# A nanobody against Rhizobium phosphatidylserine synthase

The surface this nanobody covers on Rhizobium phosphatidylserine synthase is a patchwork of helices and loops, with acidic side chains, exposed backbone and hydrophobic spots. All structures and binding effects described here come from computer prediction, and none is measured.

Target: MNEAQRYVTVGRLIEEQPDDADEHAVLRWVGRATAIAKEIDFVSAAELAAISSSSHISGMTNTVRKANAVLYRLLGQAEMAAPMSDQGAFIAAGSALDAMSAIGRVLVQATQRLRIVDPYMDSKALTDFAILANEGIEIELLTDEKSVKPTFEPALVRFRQQYGSTRPAHARLAAPKSLHDRLIVVDEKTVYTVTQSLNALADRSPASIVRVDGESARLKIDAYDQFWASARPV

Starting nanobody: QLQLVESGGGLVQAGGSLRLSCTASGSTNSMGWFRQGPGKEREFVAVITWSGWVTRYVDSVKGRFTISRDNAKNTLYLQMNSLKSEDTAVYYCAARVWEDKRYHHYWGKGTRVTVSS

A model of the two together, with the target as the first chain:
């Protein structure tokens, strides 16, 4: 199955997401997702099989959330193979799906570590975006001590309970008003800027994700290494 | 052109143990073990991420098999304990590598494990 076929096939599975009240439909959908993933990526297939086998403990709502995250990751993998796909994305206003897809394309690139910088983090940083990261990577979340939303810390606790053994997540609070960027740093090498905070990404106006190249990327990595080092752990 | 070479297969009695190794010619991301029994399709056995923090197993081997890796040696292991006749198969090493904006998948030639009763 080539990348274009993968994109269409995975995209259709996402669109066919069942009502989580219909247990048989959910289990059929995860079974179809697992079968398709076996032809794409053996790591994703193993993850989906585990989601299916624990579904009666996790419940159907969580089963759908977890499987959907794997499907968006597979979609991002297929999209990254296209020319210029690693330069960024335009996100049309009013589409949470487009925002998740665009962020997902960036996060699938992380194979060891991911740092997300956003002064205004809320629960979406965990519930919608951090779950899109590959298993087995370290996730670093840097936000502003004063501007971080009250929903962030409870979401971090819940993320660690559900995913912490598979994605160690570390959060730190920078001094008030010290963070002026919204960045995603992939594997300490590649930097993306985001024009809006994750909590409201493309809600009312379009947003962009833009790769930062050359010396500017190096300078941002170095600057945010310093902010991270001096930030207070959550 | 990553190369994967398995070793450690052989004949073992039921209840016995065996340790498989797989040496990669270079760095990998996730690695895993698959097996193909007589007249059967190739099936997933175990997977481990580069960090080693995440391991997953097919239910039939949980508690008996342990996957591990040594990244300094580019080597993947499968410790197989309490072996059963159903574990008889050719065992294949698999790896994925993120390169040039996609995952490339590589497979070894396999090592035979025979469990006698």
């Amino acid at each position: 199955m080539n990348e274009a076929q993968r994109y269409v096939t995975v995209g259709r599975l996402i669109e066919e997401q069942p009502d989580d009240a219909d247990e048989h439909a959910v289990l059929r959908w995860v079974g179809r997702a697992t079968a398709i993933a076996k032809e794409i990526d053996f790591v994703s297939a193993a993850e989906l099989a585990a989601i299916s086998s624990s579904s009666h403990i996790s419940g159907m709502t969580n089963t759908v959330r977890k499987a959907n995250a794997v499907l968006y990751r597979l979609l991002g993998q297929a999209e990254m193979a296209a020319p210029m796909s690693d330069q960024g994305a335009f996100i049309a206003a009013g589409s949470a799906l487009d925002a998740m897809s665009a962020i997902g394309r960036v996060l699938v690139q992380a194979t060891q570590r991911l740092r997300i910088v956003d002064p205004y983090m809320d629960s979406k940083a965990l519930t919608d975006f951090a779950i899109l990261a590959n298993e087995g990577i370290e996730i670093e979340l840097l936000t502003d001590e004063k501007s971080v939303k009250p929903t962030f810390e409870p979401a971090l606790v819940r993320f660690r309970q559900q995913y912490g053994s598979t994605r160690p997540a570390h959060a730190r609070l920078a001094a008030p008003k010290s963070l002026h960027d919204r960045l995603i740093v992939v594997d300490e090498k590649t930097v993306y800027t985001v024009t809006q905070s994750l909590n409201a990404l493309a809600d009312r106006s379009p947003a962009s994700i833009v790769r930062v190249d050359g010396e500017s990327a190096r300078l941002k990595i170095d600057a945010y290494d310093q902010f991270w080092a001096s930030a207070r752990p959550v | 052109q990553l190369q994967l070479v398995e070793s450690g297969g052989g004949l073992v009695q039921a209840g016995g143990s065996l340790r498989l190794s797989c040496t990669a010619s270079g760095s990998t991301n996730s690695m895993g073990w698959f097996r193909q029994g007589p007249g059967k399709e190739r099936e997933f056995v175990a997977v481990i991420t580069w960090s080693g923090w995440v391991t997953r197993y097919v239910d039939s081997v949980k508690g008996r098999f342990t996957i591990s890796r040594d990244n300094a040696k580019n080597t993947l292991y499968l410790q197989m304990n309490s072996l059963k006749s159903e574990d008889t198969a050719v065992y294949y090493c698999a790896a994925r590598v993120w390169e040039d904006k996609r995952y490339h998948h590589y497979w070894g030639k396999g090592t035979r494990v025979t469990v006698s009763s």

Residues are numbered sequentially along each chain, without an antibody numbering scheme. On the target, the site includes the stretch from Asp41 to Ala50, another from Gln77 to Asp86, and the regions around Thr111, Gly136 and Pro168. Each variant is built on the best design so far and compared with it.

## Trp50Gln and Trp53Leu

The Trp50Gln, Trp53Leu variant shows better predicted binding, and both changes are kept. Binder Trp50 rests against target Gln112, whereas Gln50 only grazes it and Thr111. Binder Leu53 retains target Gly136 and Pro168, trading Ile137 and Glu138 for Thr166. Binder Tyr103 also loses its hydrogen bond to target Asn134. The large rings seem dispensable, but neither change can be credited separately.

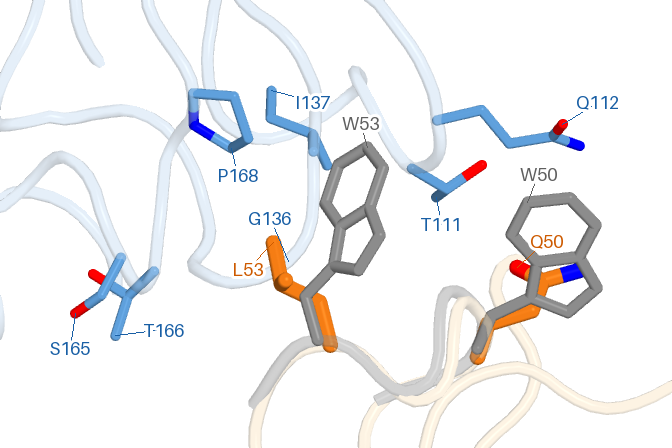
Trp50Gln and Trp53Leu, with old side chains gray and new ones orange, near target residues in blue, including Gln112, Gly136 and Pro168. These views use one predicted model apiece and draw its polar contacts as dashes; the discussion ignores those that don't recur across predictions.

## Arg96Leu

Under Arg96Leu, predicted affinity falls sharply. Binder Arg96 lies against target Asp41 and Val43 and forms a salt bridge with the aspartate. With leucine, the nanobody cannot be placed reliably, plausibly because a hydrocarbon side chain offers that carboxylate no partner. Arg96 stays.

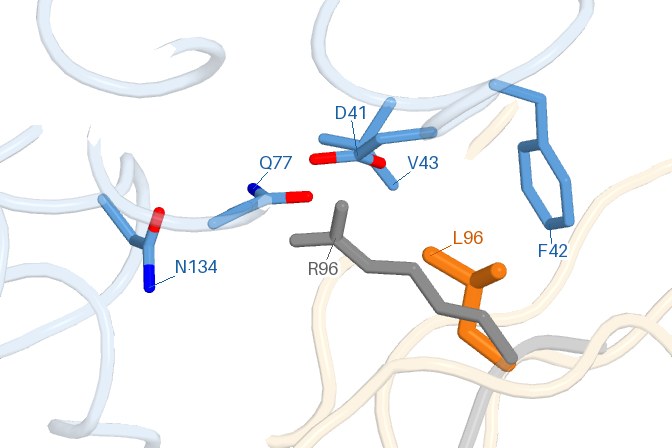
Arg96Leu beside target Asp41, Phe42 and Val43.

## Asn29Arg and Arg56Tyr

Modeled here are Asn29Arg and Arg56Tyr, which appear to impair binding severely and are discarded. Binder Asn29 brushes target Thr111, while Arg29 finds no lasting partner. Binder Tyr56 covers target Ala46, Glu47 and Ala50 but lacks the arginine's salt bridge to Glu135. Binder Thr49, Leu53 and Trp98 also lose contacts. The missing charge pair may matter, though the paired changes obscure the cause.

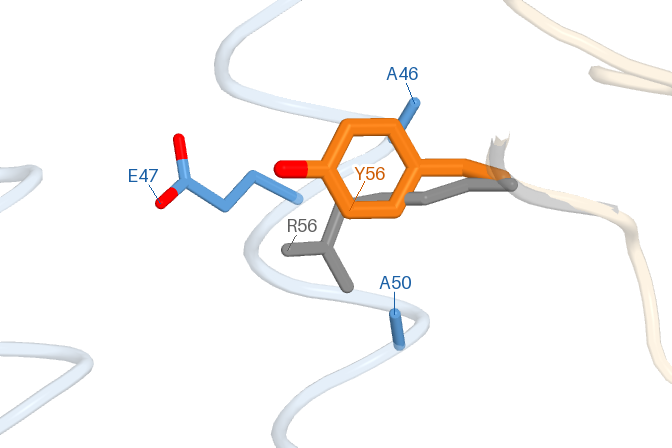
Arg56Tyr near target Ala46, Glu47 and Ala50, with the old binder laid onto the new pose.

## Tyr103His

For the binder carrying Tyr103His, computed association is strongly disfavored relative to the best design so far. Binder Tyr103 leans on target Gln77, and the histidine variant yields no dependable arrangement. A smaller, more polar ring may fill this space poorly. Tyrosine is retained.

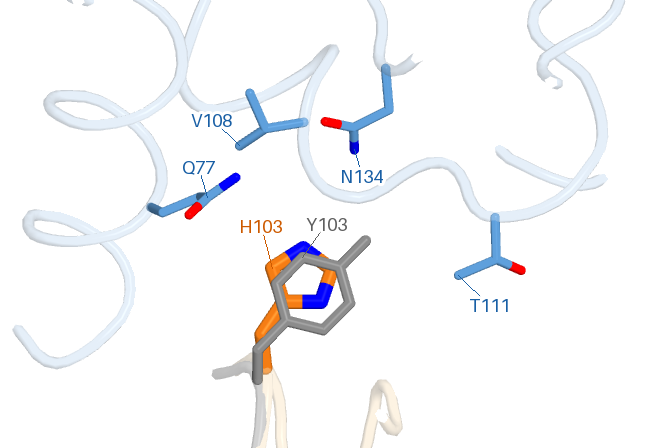
Tyr103His among target Gln77, Val108, Thr111 and Asn134.

## Val54Thr and Lys101Asn

The Val54Thr, Lys101Asn variant shows poorer predicted binding and is set aside. Binder Thr54 keeps valine's contacts with target Glu135 and Thr166, adding hydrogen bonds to the backbone of Gly136 and Thr166. Binder Asn101 still touches target Met80 and Asp86, but loses lysine's salt bridge to Asp86 and hydrogen bond to the Ala82 backbone. This variant alone cannot show which change is responsible.

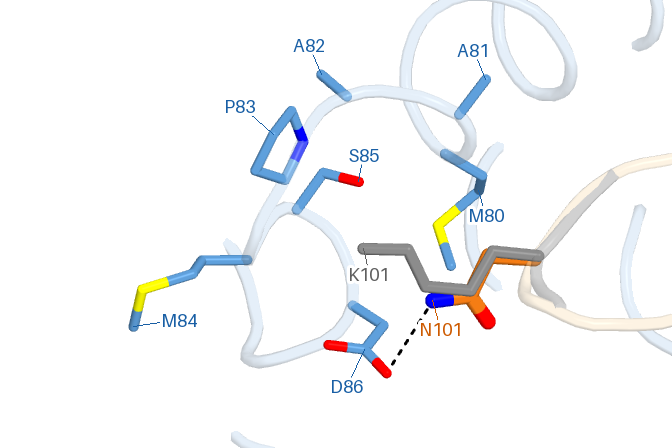
Lys101Asn beside target Met80, Ala82 and Asp86.

## Leu53Ile

Under Leu53Ile, computed affinity hardly moves, so leucine stays. Binder Ile53 keeps target Gly136 and Pro168 while losing Thr166. The two side chains match in size and hydrophobicity, and their branching seems to matter little here.

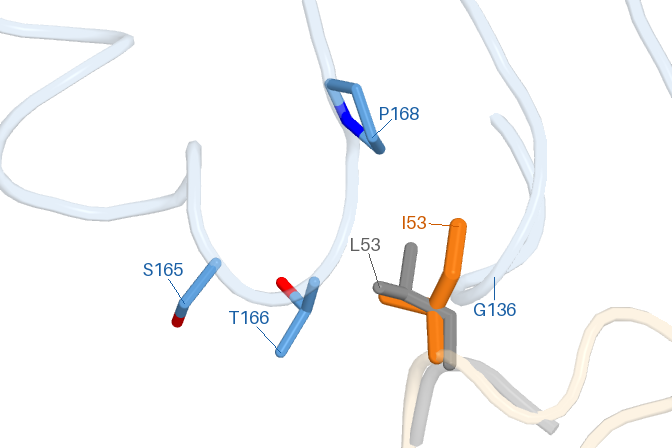
Leu53Ile near target Gly136, Thr166 and Pro168.

## Val47Trp

When Val47Trp is modeled, it appears to impair binding greatly, and it is rejected. Binder Val47 sits against target Phe42, as do binder Phe34, Ala94 and His105. Tryptophan leaves the complex without a trustworthy geometry, suggesting that this cluster has no room for so large a ring.

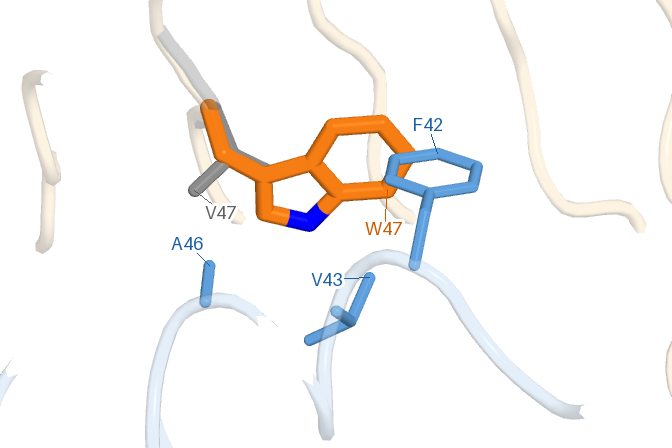
Val47Trp laid onto the earlier design's pose, beside target Phe42, Val43 and Ala46.

## Lys101Asn

With Lys101Asn alone, predicted association is on par with the best design so far, which keeps its lysine. Binder Asn101 stays against target Met80 and Asp86, and a hydrogen bond to Asp86 may offset the lost salt bridge and backbone bond.

The earlier setback therefore points to Val54Thr, alone or in combination, despite its added hydrogen bonds. A polar group entering an interface must give up water, and new bonds do not always repay that cost.

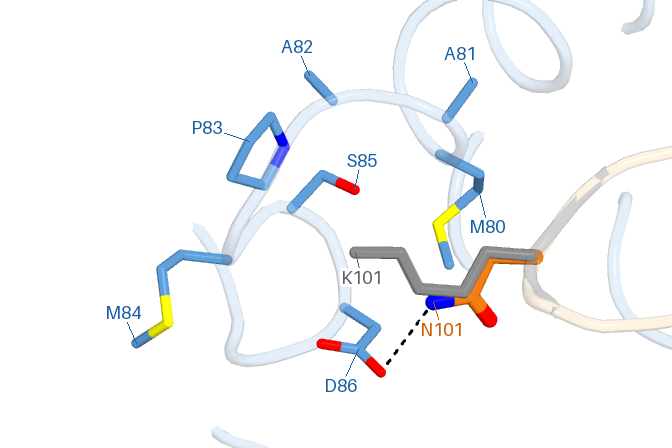
Lys101Asn along the target stretch from Met80 to Asp86.

## Lys101Arg

The Lys101Arg variant shows better predicted binding and becomes the best design so far. Like lysine, binder Arg101 lies against target Met80 and Asp86. It exchanges the Asp86 salt bridge and Ala82 backbone bond for hydrogen bonds to the backbone of Met80 and Ala81. Its broad guanidinium group probably suits the carbonyls exposed at this helix end.

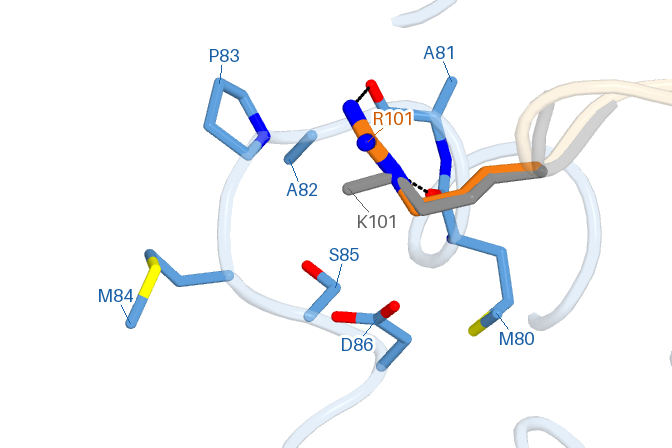
Lys101Arg near target Met80, Ala81 and Asp86.

## Arg96Ile

Under Arg96Ile, expected affinity drops steeply, and the change is not kept. Isoleucine cannot reproduce binder Arg96's salt bridge to target Asp41, and no reliable complex emerges. As with leucine, hydrophobicity near target Val43 seems a poor substitute for arginine's charge and reach.

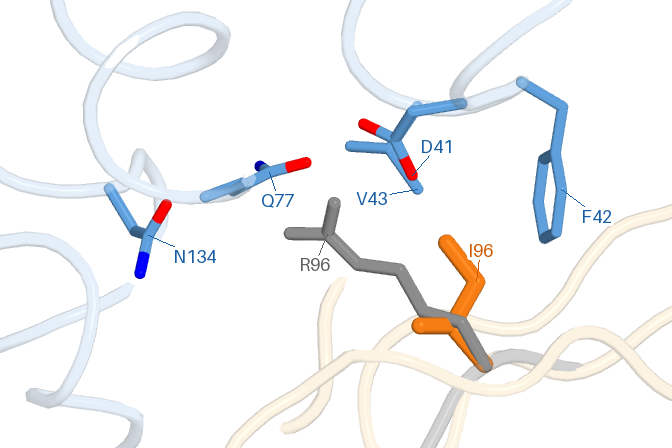
Arg96Ile laid onto the earlier design's pose, near target Asp41 and Val43.

## Gly32Leu

The change modeled here is Gly32Leu, and it appears to weaken binding drastically. Binder Gly32 makes only glancing contact with target Phe42, yet with leucine the nanobody's placement becomes uncertain. Glycine, which is retained, may leave room for the target ring or support the binder's local fold.

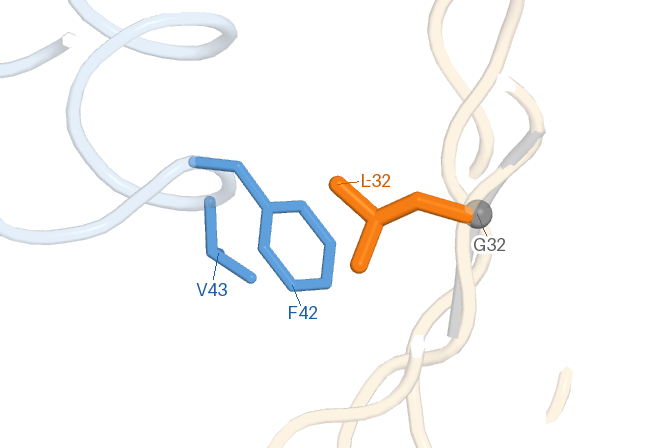
Gly32Leu laid onto the earlier design's pose, beside target Phe42 and Val43.

## Asn29Asp and Arg102Glu

For the binder carrying Asn29Asp and Arg102Glu, predicted association is disfavored, so neither is adopted. Binder position 29 touches target Thr111 either way. Binder Arg102 forms a salt bridge with target Glu3, whereas Glu102 brings negative charges together. Repulsion is a likely contributor, although it is not isolated, and binder Trp98 and Arg101 also lose packing against target Thr111 and Met80, respectively.

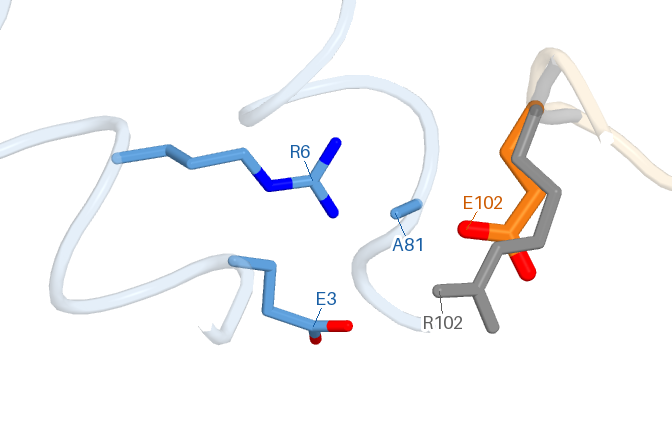
Arg102Glu near target Glu3, Arg6 and Ala81.

## Met31Trp and Arg96Ile

The Met31Trp, Arg96Ile variant shows far poorer predicted binding and is dropped. Binder Met31 skims target Phe42 and binder Arg96 pairs with target Asp41, but the variant's contacts are too uncertain to read. Arg96Ile is already damaging alone, so we learn only that Trp31 does not rescue it.

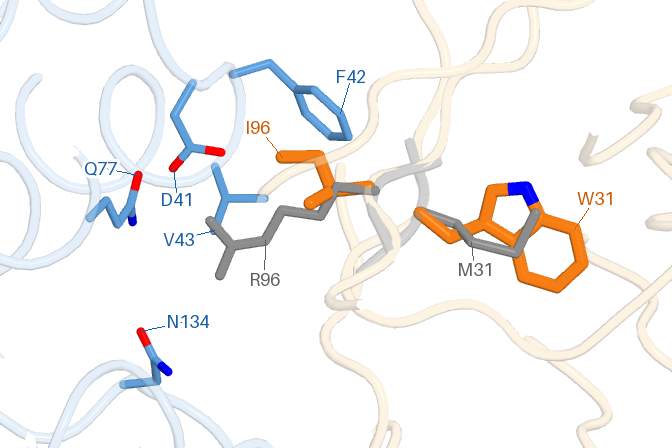
Met31Trp and Arg96Ile laid onto the earlier design's pose, near target Asp41, Phe42 and Val43.

## Ser30Met

Under Ser30Met, modeled affinity moves far downward, and serine stays. Binder Ser30 lightly touches target Phe42 and Val43, while Met30 settles against Val43. Elsewhere some contacts form, but binder Val54 loses target Glu135 and binder Arg56 loses target Ala46. The longer side chain may shift the nanobody, though the contacts do not explain so large a drop.

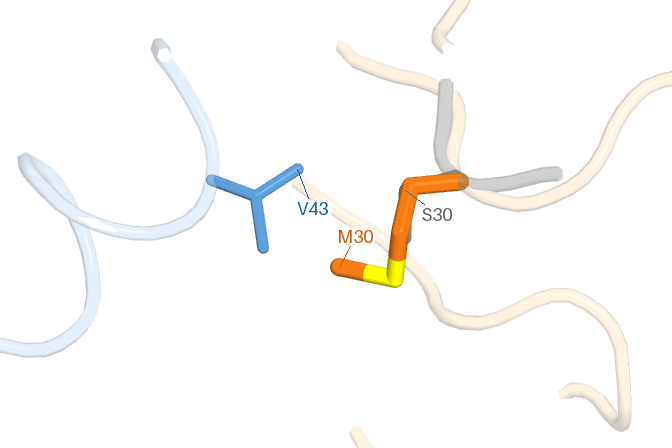
Ser30Met beside target Val43.

## Leu53Arg and Arg56Tyr

Modeled together, Leu53Arg and Arg56Tyr appear to impair binding and are not carried forward. Binder Arg53 keeps target Pro168 and gains a salt bridge to Glu138 and a hydrogen bond to the Gly136 backbone, but loses Ser165 and Thr166. Binder Tyr56 replaces the salt bridge to target Glu135 with a hydrogen bond. Both variants containing Tyr56 fare worse, suggesting that charge matters there, although that change is never tested alone.

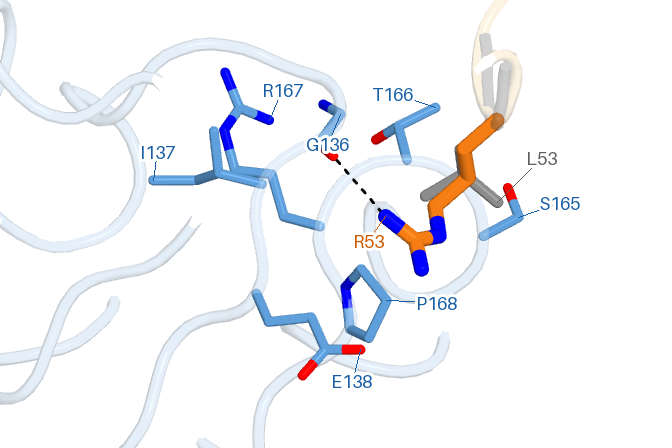
Leu53Arg among target Gly136, Glu138, Thr166 and Pro168.

## The design with Trp50Gln, Trp53Leu and Lys101Arg

The best design overall carries these three changes. It is predicted to bind better than the starting nanobody, with moderate confidence in the modeled interface.

Final nanobody: QLQLVESGGGLVQAGGSLRLSCTASGSTNSMGWFRQGPGKEREFVAVITQSGLVTRYVDSVKGRFTISRDNAKNTLYLQMNSLKSEDTAVYYCAARVWEDRRYHHYWGKGTRVTVSS

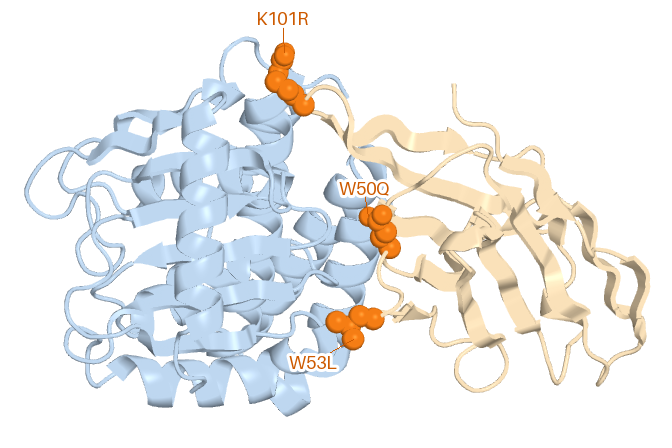
The whole final complex, target pale blue and binder pale orange, with binder side chains Gln50, Leu53 and Arg101 as orange spheres.

## What this target wants from a binder

The predictions favor arginines facing the target's acidic residues. The evidence is strongest for binder Arg96 opposite target Asp41, while support for Arg56 opposite target Glu135 and Arg102 opposite target Glu3 comes from paired changes. At binder position 101, arginine is also preferred, apparently for its bonds to the target backbone.

Around target Phe42 and Val43, they favor compact binder residues: Ser30, Gly32 and Val47. Elsewhere on the binder, they favor tyrosine over histidine at 103, glutamine at 50 together with a medium aliphatic side chain at 53, and probably valine at 54.

They argue against adding bulk near target Phe42, removing the charge that meets Asp41 and, less certainly, placing an acid beside Glu3. An extra hydrogen bond or salt bridge does not by itself ensure better predicted binding.